# Side-chain choices in a minibinder for Transmembrane protein 256 homolog

The target is Transmembrane protein 256 homolog, from Pentapetalae.

Target sequence: MPLSPLLPRPKLKRNQAMNPRLWHKVAAISGIAALGLGTYGSHGFKPNDPTYKQVWQTASLYHLVHTAALLAAPLTKHPNIFGGLLTAGIMAFSGTCYVVAYLEDRSYSRLAPFGGFAFIGAWASLLF

Starting binder sequence: MKTKKEKIKEIAIDSFHLAAIDGALALLDILEEYYEENLDGEDGEDAEIALITIRALKKGLKKMRKETQKELDELLNS

Predicted structure:
């Protein structure tokens, strides 16, 4: 049986310094979390002060939007910078906003600006 | 009971959220087409993971869009 399927596939490499599966896996994990937290926000989250429902919805929107951007990370010139900064932004911005909304205590919001800077850094990294 | 100022602010926020959702859906449509063309390629397993994620995100964003549009319509009609 001639099993040598000897079509060596030349790898035309662009930005192959990082495994593209990493950012697809990160996006999948983040997406599952975002969809679960969004479902909770729509159906199960009943804050005493209804303004925190808007905070939760904003956190969920930013989480979903930047998770979608993570799927583009393997296509960028610097996937680890773009993907890493997006992930950090999701954790710091959306994570902080979820905590602020759940605890109904805006004093926890001091980390949100750092998440915003991480997002800005991610988008800016596309210029290099 | 909402004041006129609070109502106008909520309309602006909901309008912004709708625009952001539509932008993300447009990006996901482009990425979906890209990964569908790569299913049979060397990275087909990676494309499959990406496509499953894209389709789940689109469903969640479309649901959020419906809810946000409904909220905006109620504000505009009150």
């Amino acid at each position: 049986m001639p099993l040598s399927p000897l079509l060596p596939r030349p790898k035309l490499k662009r930005n192959q310094a990082m495994n593209p599966r990493l950012w697809h896996k990160v996006a999948a994990i983040s997406g599952i979390a975002a969809l679960g937290l969004g479902t909770y926000g729509s159906h199960g989250f009943k804050p005493n002060d209804p303004t925190y429902k808007q905070v939760w919805q904003t956190a969920s929107l930013y989480h979903l939007v930047h998770t979608a951007a993570l799927l583009a990370a393997p296509l960028t010139k610097h996937p680890n910078i773009f993907g890493g900064l997006l992930t950090a932004g999701i954790m710091a911005f959306s994570g902080t906003c979820y905590v602020v909304a759940y605890l109904e205590d805006r004093s926890y919001s001091r980390l949100a600006p750092f998440g915003g800077f991480a997002f800005i850094g991610a988008w800016a990294s596309l210029l290099f | 009971m909402k004041t006129k100022k609070e109502k106008i602010k909520e309309i602006a926020i909901d309008s912004f959220h709708l625009a952001a959702i539509d932008g993300a859906l447009a990006l996901l449509d482009i990425l979906e087409e890209y990964y569908e063309e790569n299913l049979d390629g060397e990275d087909g397993e990676d494309a499959e993971i990406a496509l499953i994620t894209i389709r789940a995100l689109k469903k969640g964003l479309k649901k959020m869009r419906k809810e946000t549009q409904k909220e905006l319509d109620e504000l505009l009609n009150s």

All structures and binding outcomes here are computational estimates, and none has been measured.

## The binder's loop and the start of helix 2

Binder D46, on helix 2, forms a salt bridge with target R21 and a backbone hydrogen bond to target H24. With the starting design as the parent sequence, what does D46N do?

Result: The variant is a poorer predicted binder and is dropped. It cannot be placed reliably on the target. Asparagine is about the size of aspartate but uncharged, so losing the attraction to R21 is a likely cause.

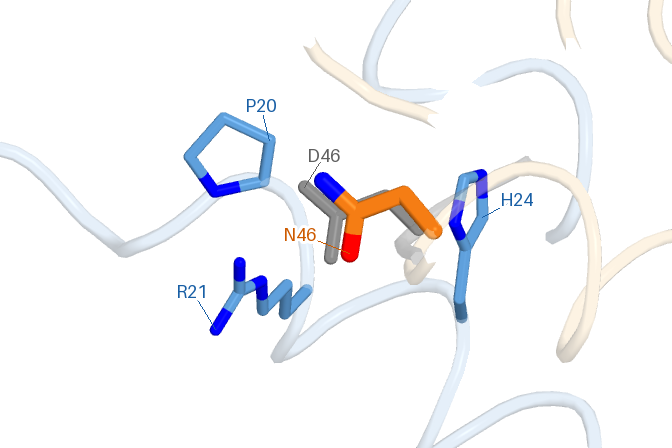
D46N beside target P20, R21 and H24, with the old side chain gray, the new one orange and target residues blue. These views use one predicted model apiece and draw its polar contacts as dashes; the description keeps to bonds found in a majority of the models.

Binder E42, in the loop, makes a salt bridge with target K11, while binder E71 only grazes target Q54 and Q57. How do E42A and E71H fare together?

Result: The pair is computed to be unfavorable and is not kept. No dependable complex emerges. Alanine cannot pair with K11, which may explain the loss, although the two substitutions are not tested separately.

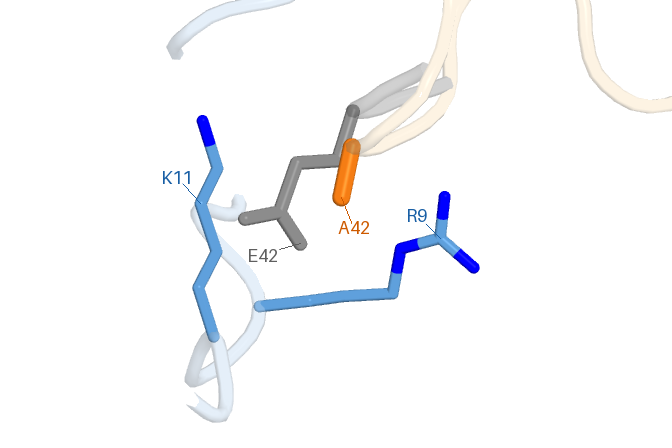
E42A shown with target R9 and K11.

## Along the two binder helices

On helix 1, binder L27 rests against target A68. What follows from the larger, aromatic side chain of L27F?

Result: Predicted binding is about unchanged, and the parent sequence stays. F27 reaches target A69 as well as A68, but binder A24 loses contact with target V65. The gain and loss may cancel.

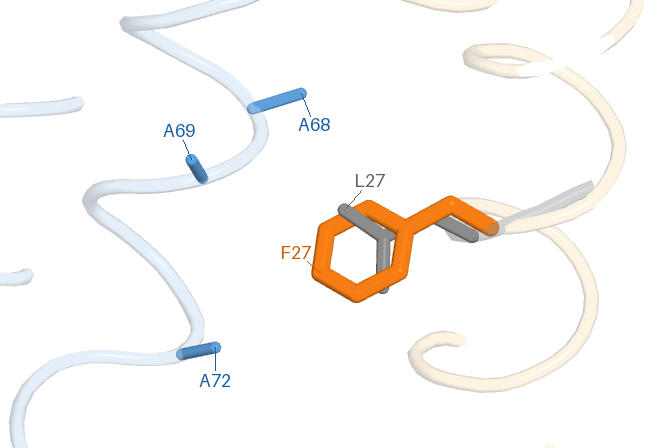
L27F near target A68, A69 and A72.

Binder Y35 lies against target H24 and hydrogen-bonds to it and to the backbone of target L71. Binder L57 sits against target T67 and A68. What happens with Y35F and L57M?

Result: This is a much poorer predicted binder, with no trustworthy placement, and it is discarded. Phenylalanine lacks the hydrogen-bonding hydroxyl, and methionine replaces a branched side chain with a more flexible one. Either could be responsible.

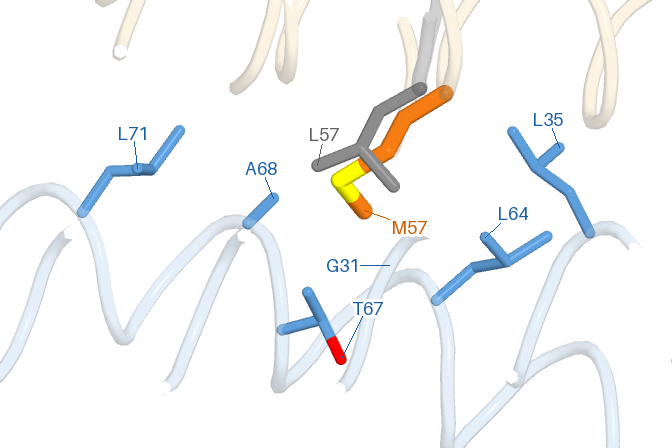
L57M among target G31, L35, L64, T67, A68 and L71.

Toward the end of helix 2, binder E67 hydrogen-bonds to target S42. What is the effect of E67A?

Result: The substitution is computed to be unfavorable, so E67 stays. The variant's position on the target is uncertain. Alanine has no side-chain acceptor for the serine hydroxyl, suggesting that this bond helps locate the helix.

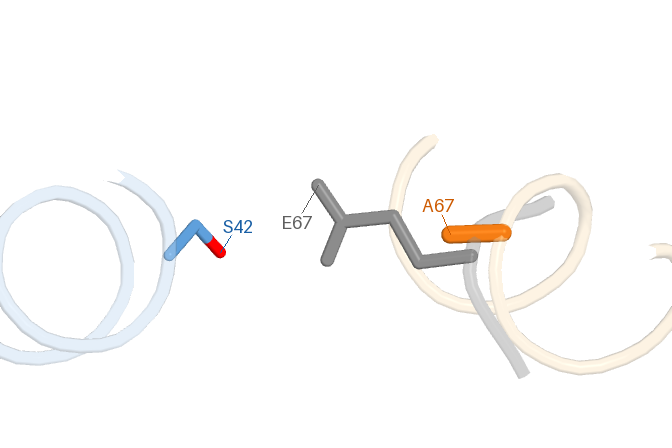
E67A opposite target S42.

Binder L31 touches target L71 and A72. Binder Y35 engages target H24 and L71, binder L57 meets target T67 and A68, and binder E71 skims target Q54 and Q57. What do L31R, Y35S, L57A and E71S do together?

Result: The combination is computed to be strongly unfavorable and is set aside. No reliable complex is modelled. Shortening two large side chains and charging a nonpolar position plausibly strips away hydrophobic packing, but no single substitution can be blamed.

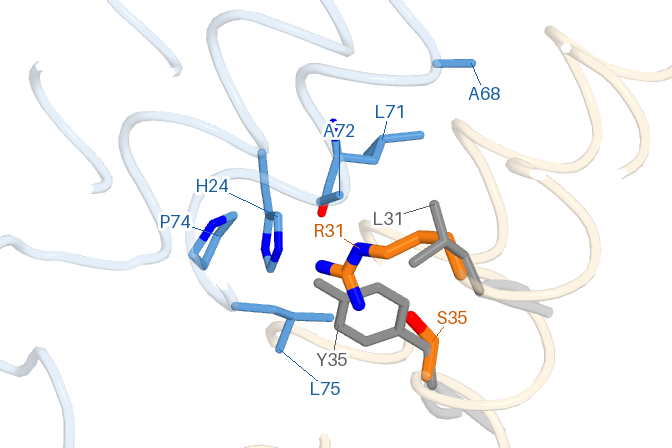
L31R and Y35S, laid onto the earlier design's pose, with target H24, A68, L71, A72, P74 and L75.

Binder L27 contacts target A68, whereas binder D40 has no consistent target partner. How does L27F fare alongside D40R?

Result: The variant is a better predicted binder and becomes the parent sequence. F27 again spans target A68 and A69, and binder A24 again leaves target V65. Since L27F alone is neutral, the gain appears to need D40R. R40 makes no lasting contact, so the contacts do not explain it.

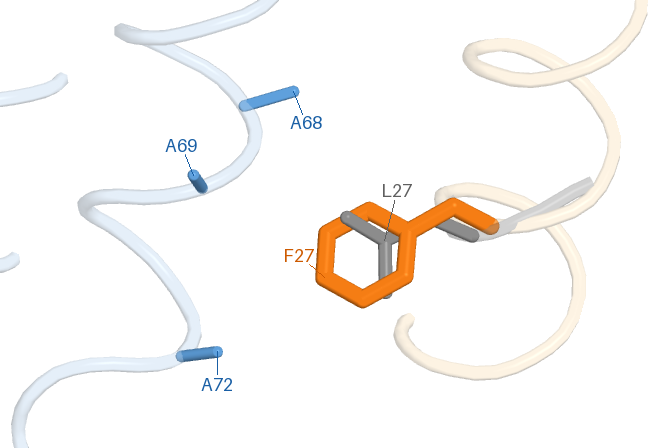
L27F in this variant, with target A68, A69 and A72.

## The edges of the interface

In the new parent sequence, binder E71 only brushes target Q57. What does removing its charge with E71Q do?

Result: The substitution is computed to be favorable and is carried forward. Q71 hydrogen-bonds to Q57, although binder T53 loses target A27. An amide can both donate and accept hydrogen bonds, which may suit a glutamine partner.

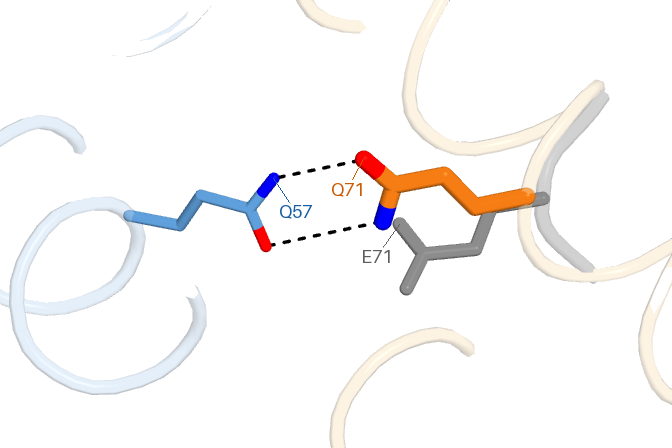
E71Q next to target Q57.

Binder G41, at the end of helix 1, has no regular contact with the target. What comes of G41R?

Result: A better predicted binder emerges, and R41 joins the parent sequence. The arginine finds no stable partner, though binder T53 regains target A27. Replacing glycine might steady the helix, or the added charge might matter, but direct contacts offer no explanation.

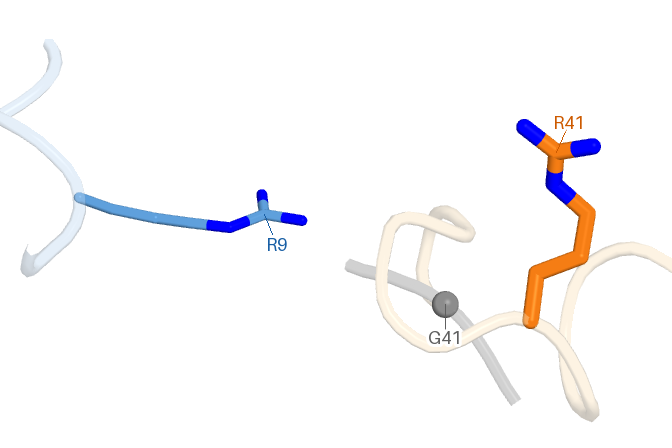
G41R shown with target R9.

Binder I13 leans on target Q54, and binder N38 has no persistent contact. How do I13V and N38A compare with the parent sequence?

Result: The pair is computed to be roughly neutral and is not adopted. V13 still reaches Q54, so the smaller branched side chain seems sufficient. Elsewhere, binder L31 loses target A72.

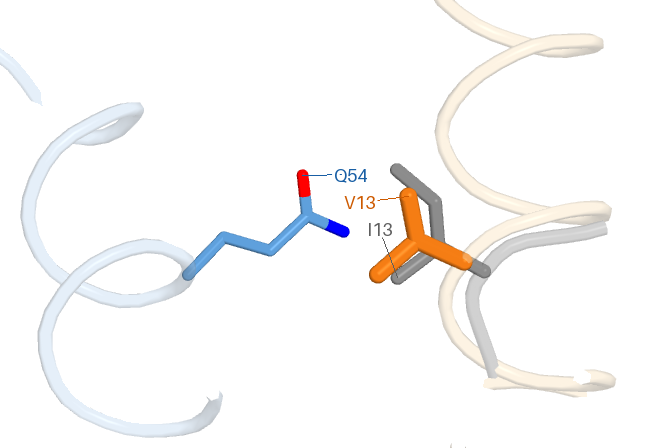
I13V beside target Q54.

## The surface from target Q54 to A72

Binder I13 touches target Q54 and binder L28 touches target A68, while binder N38 and A47 lack steady partners. What happens when I13V, L28E, N38A and A47L are combined?

Result: This variant is a better predicted binder, and all four substitutions are kept. V13 retains Q54, E28 retains A68, and L47 grazes target H24. Binder E10 gains packing and a backbone hydrogen bond with Q54, and binder D14 also hydrogen-bonds to it. Meanwhile, binder L31 leaves target L71, binder I49 leaves H24, and binder D46 loses its salt bridge to target R21. Because I13V with N38A is neutral, the gain probably requires L28E, A47L or both, perhaps by settling helix 1 against Q54.

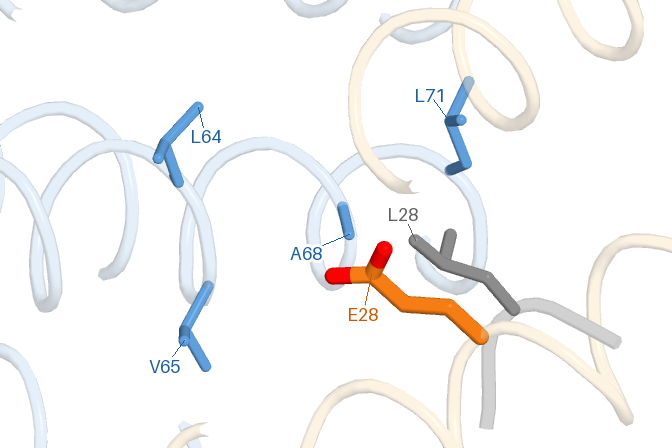
L28E among target L64, V65, A68 and L71.

Binder A24 now meets target V65, and binder M64 lies across target S60 and L61. What do A24M and M64L do?

Result: Together they are computed to be unfavorable, and neither is retained. M24 keeps V65, while the new leucine touches target Q57 and L61. Some contacts appear elsewhere, but binder F27, L31 and I54 lose target A69, A72 and A68, respectively. The altered shapes may disturb the fit over these alanines.

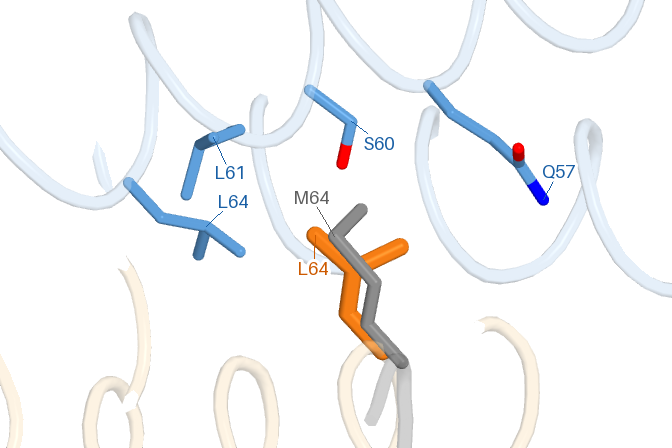
M64L with target Q57, S60, L61 and L64.

Binder F27 covers target A68 and A69, while binder R41 has no fixed partner. What is the outcome of F27L with R41L?

Result: The variant is a poorer predicted binder, so the parent sequence stands. The binder shifts, with L27 keeping only A69. Binder I21 and L31 gain target L61 and L71, respectively, but binder E10 and V13 lose target Q54. That loss may be the cost, and either substitution could cause it.

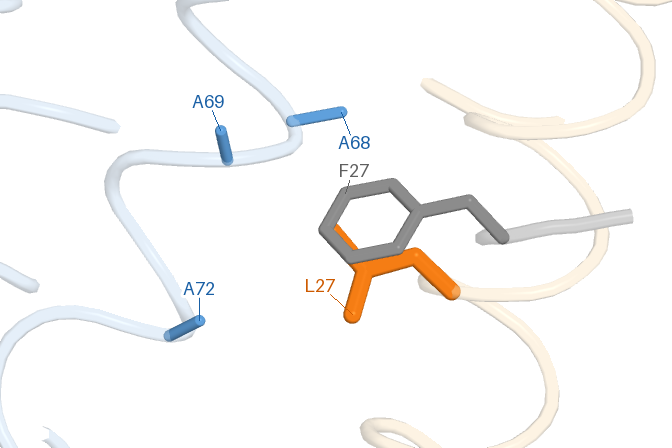
F27L facing target A68, A69 and A72.

## Around target H24

Binder D46 now rests against target R21 and H24 and hydrogen-bonds to H24. How does D46H fare?

Result: It is neither a better nor a poorer predicted binder, and D46 stays. H46 touches both residues and hydrogen-bonds to R21, while binder L31 regains target L71. The parent sequence already lacks the R21 salt bridge, which may be why removing the charge costs less than it does in D46N.

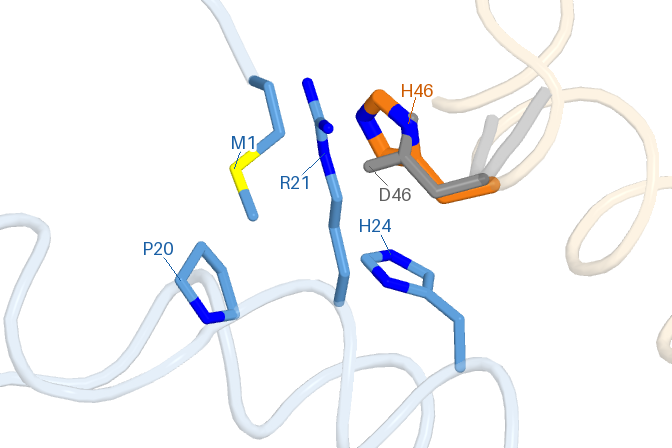
D46H with target M1, P20, R21 and H24.

Binder A50 sits against target H24, which binder L47 only just reaches. What follows from L47I and A50N?

Result: The pair gives a far poorer predicted binder and is dropped. I47 has no steady contact. N50 hydrogen-bonds to H24 and touches target L71, but binder Y35 stops packing against H24, and binder A24 and L31 lose target V65 and A72, respectively. Asparagine may crowd this site, though its effect is not isolated.

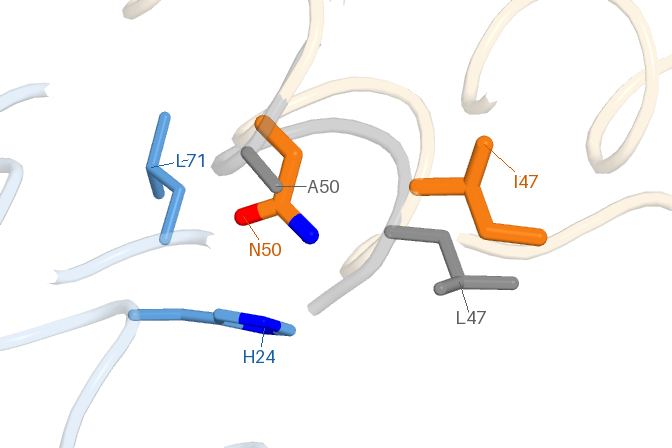
A50N and L47I near target H24 and L71.

Binder A50 abuts target H24, and binder Q71 hydrogen-bonds to target Q57. What do A50S and Q71R do together?

Result: They are computed to be unfavorable and are left behind. S50 hydrogen-bonds to H24, R71 and binder H17 both bond to Q57, and the salt bridge from binder D46 to target R21 returns. However, binder A24 and I54 lose target V65 and A68, respectively. Polar groups must shed water to pair, so the new bonds may not repay the lost packing.

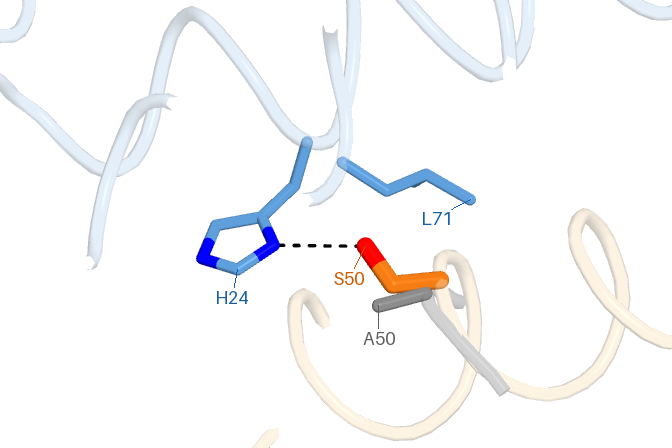
A50S beside target H24 and L71.

## Binder positions facing target Q54, L64 and L71

Binder V13 nestles against target Q54. What is the effect of V13Y?

Result: Tyrosine makes a poorer predicted binder, and V13 remains. Y13 hydrogen-bonds to target T58 and the Q54 backbone, but binder E10 and D14 lose their bonds to Q54. The ring probably displaces interactions that valine leaves room for.

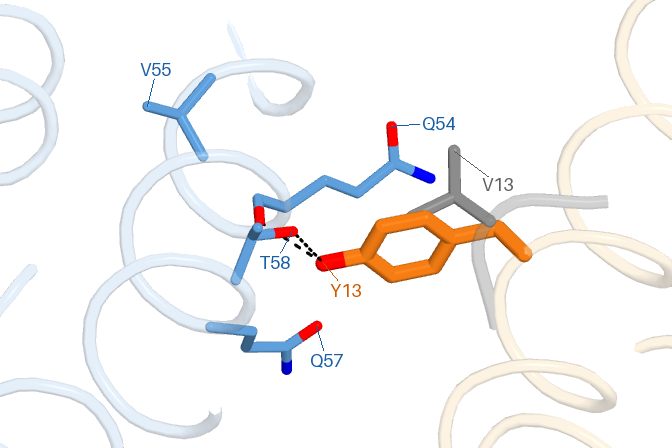
V13Y with target Q54, V55, Q57 and T58.

Binder L61 makes a nonpolar contact with target L64. What does L61F do?

Result: The substitution is computed to be unfavorable and is not kept. F61 reaches target V65 as well as L64, and other contacts form, yet binder A24, L31 and I54 lose target V65, A72 and A68, respectively. The ring may wedge neighboring surfaces apart.

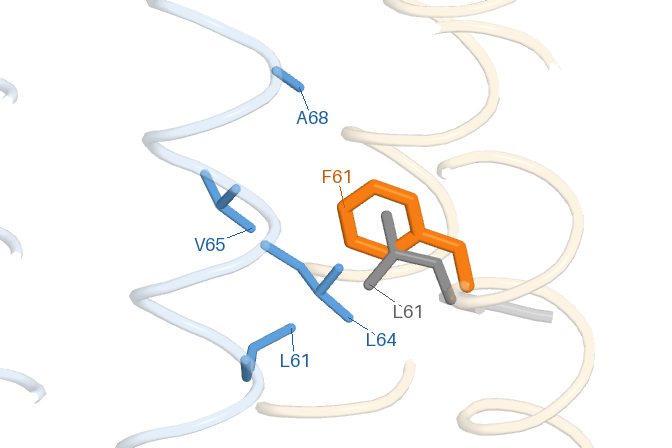
Binder L61F among target L61, L64, V65 and A68.

Binder Y35 presses against target H24 and L71, hydrogen-bonding to the former and to the backbone of the latter. What happens with Y35I?

Result: Predicted binding hardly changes, and the parent sequence is retained. I35 only grazes L71, and binder D46 loses packing and a hydrogen bond with H24. The contacts do not explain this tolerance. It hints that changing binder L57 matters in the earlier variants carrying Y35F or Y35S, although their background and replacements differ.

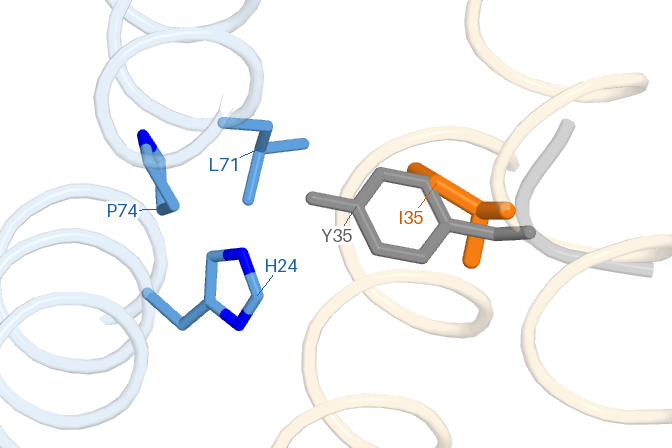
Y35I near target H24, L71 and P74.

## The interface as a whole

The best design carries I13V, L27F, L28E, N38A, D40R, G41R, A47L and E71Q. It is a far better predicted binder than the start, with a confidently modelled interface.

Final binder sequence: MKTKKEKIKEIAVDSFHLAAIDGALAFEDILEEYYEEALRREDGEDLEIALITIRALKKGLKKMRKETQKQLDELLNS

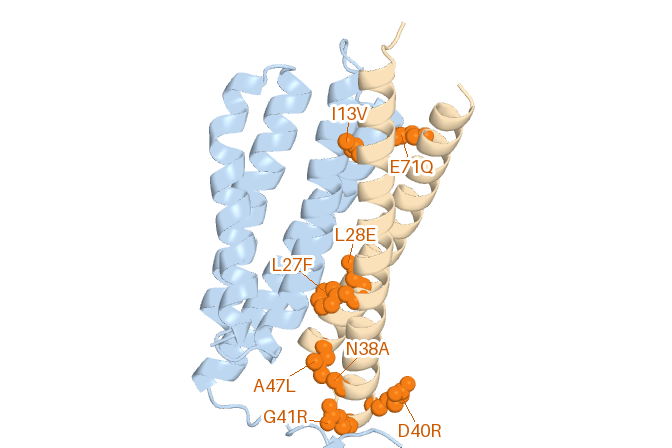
The final complex, with the target pale blue, the binder pale orange and side chains that differ from the start as orange spheres.

The predictions favor a closely fitted, mostly nonpolar center. Binder A24, F27, L31, I54, L57, L61 and M64 cover the target's helical surface from S60 to A72. Leucine is preferred to phenylalanine at binder position 61. Keeping A24, L31, L57 and M64 also looks prudent, though that evidence comes from combined substitutions.

Around this center, the predictions favor specific polar partners: binder E67 for target S42, binder Q71 for target Q57, and binder E10 and D14 for target Q54, with a compact side chain at position 13. Near target H24, alanine is the best-supported choice at binder position 50, while positions 35 and 46 tolerate isoleucine and histidine, respectively, in the final design. Arginines at binder positions 40 and 41 are favored despite lacking steady contacts.

The changes to avoid, by these predictions, are aromatic bulk at binder positions 13 and 61, trimming E67 to alanine, and new hydrogen bonds that come at the expense of existing packing.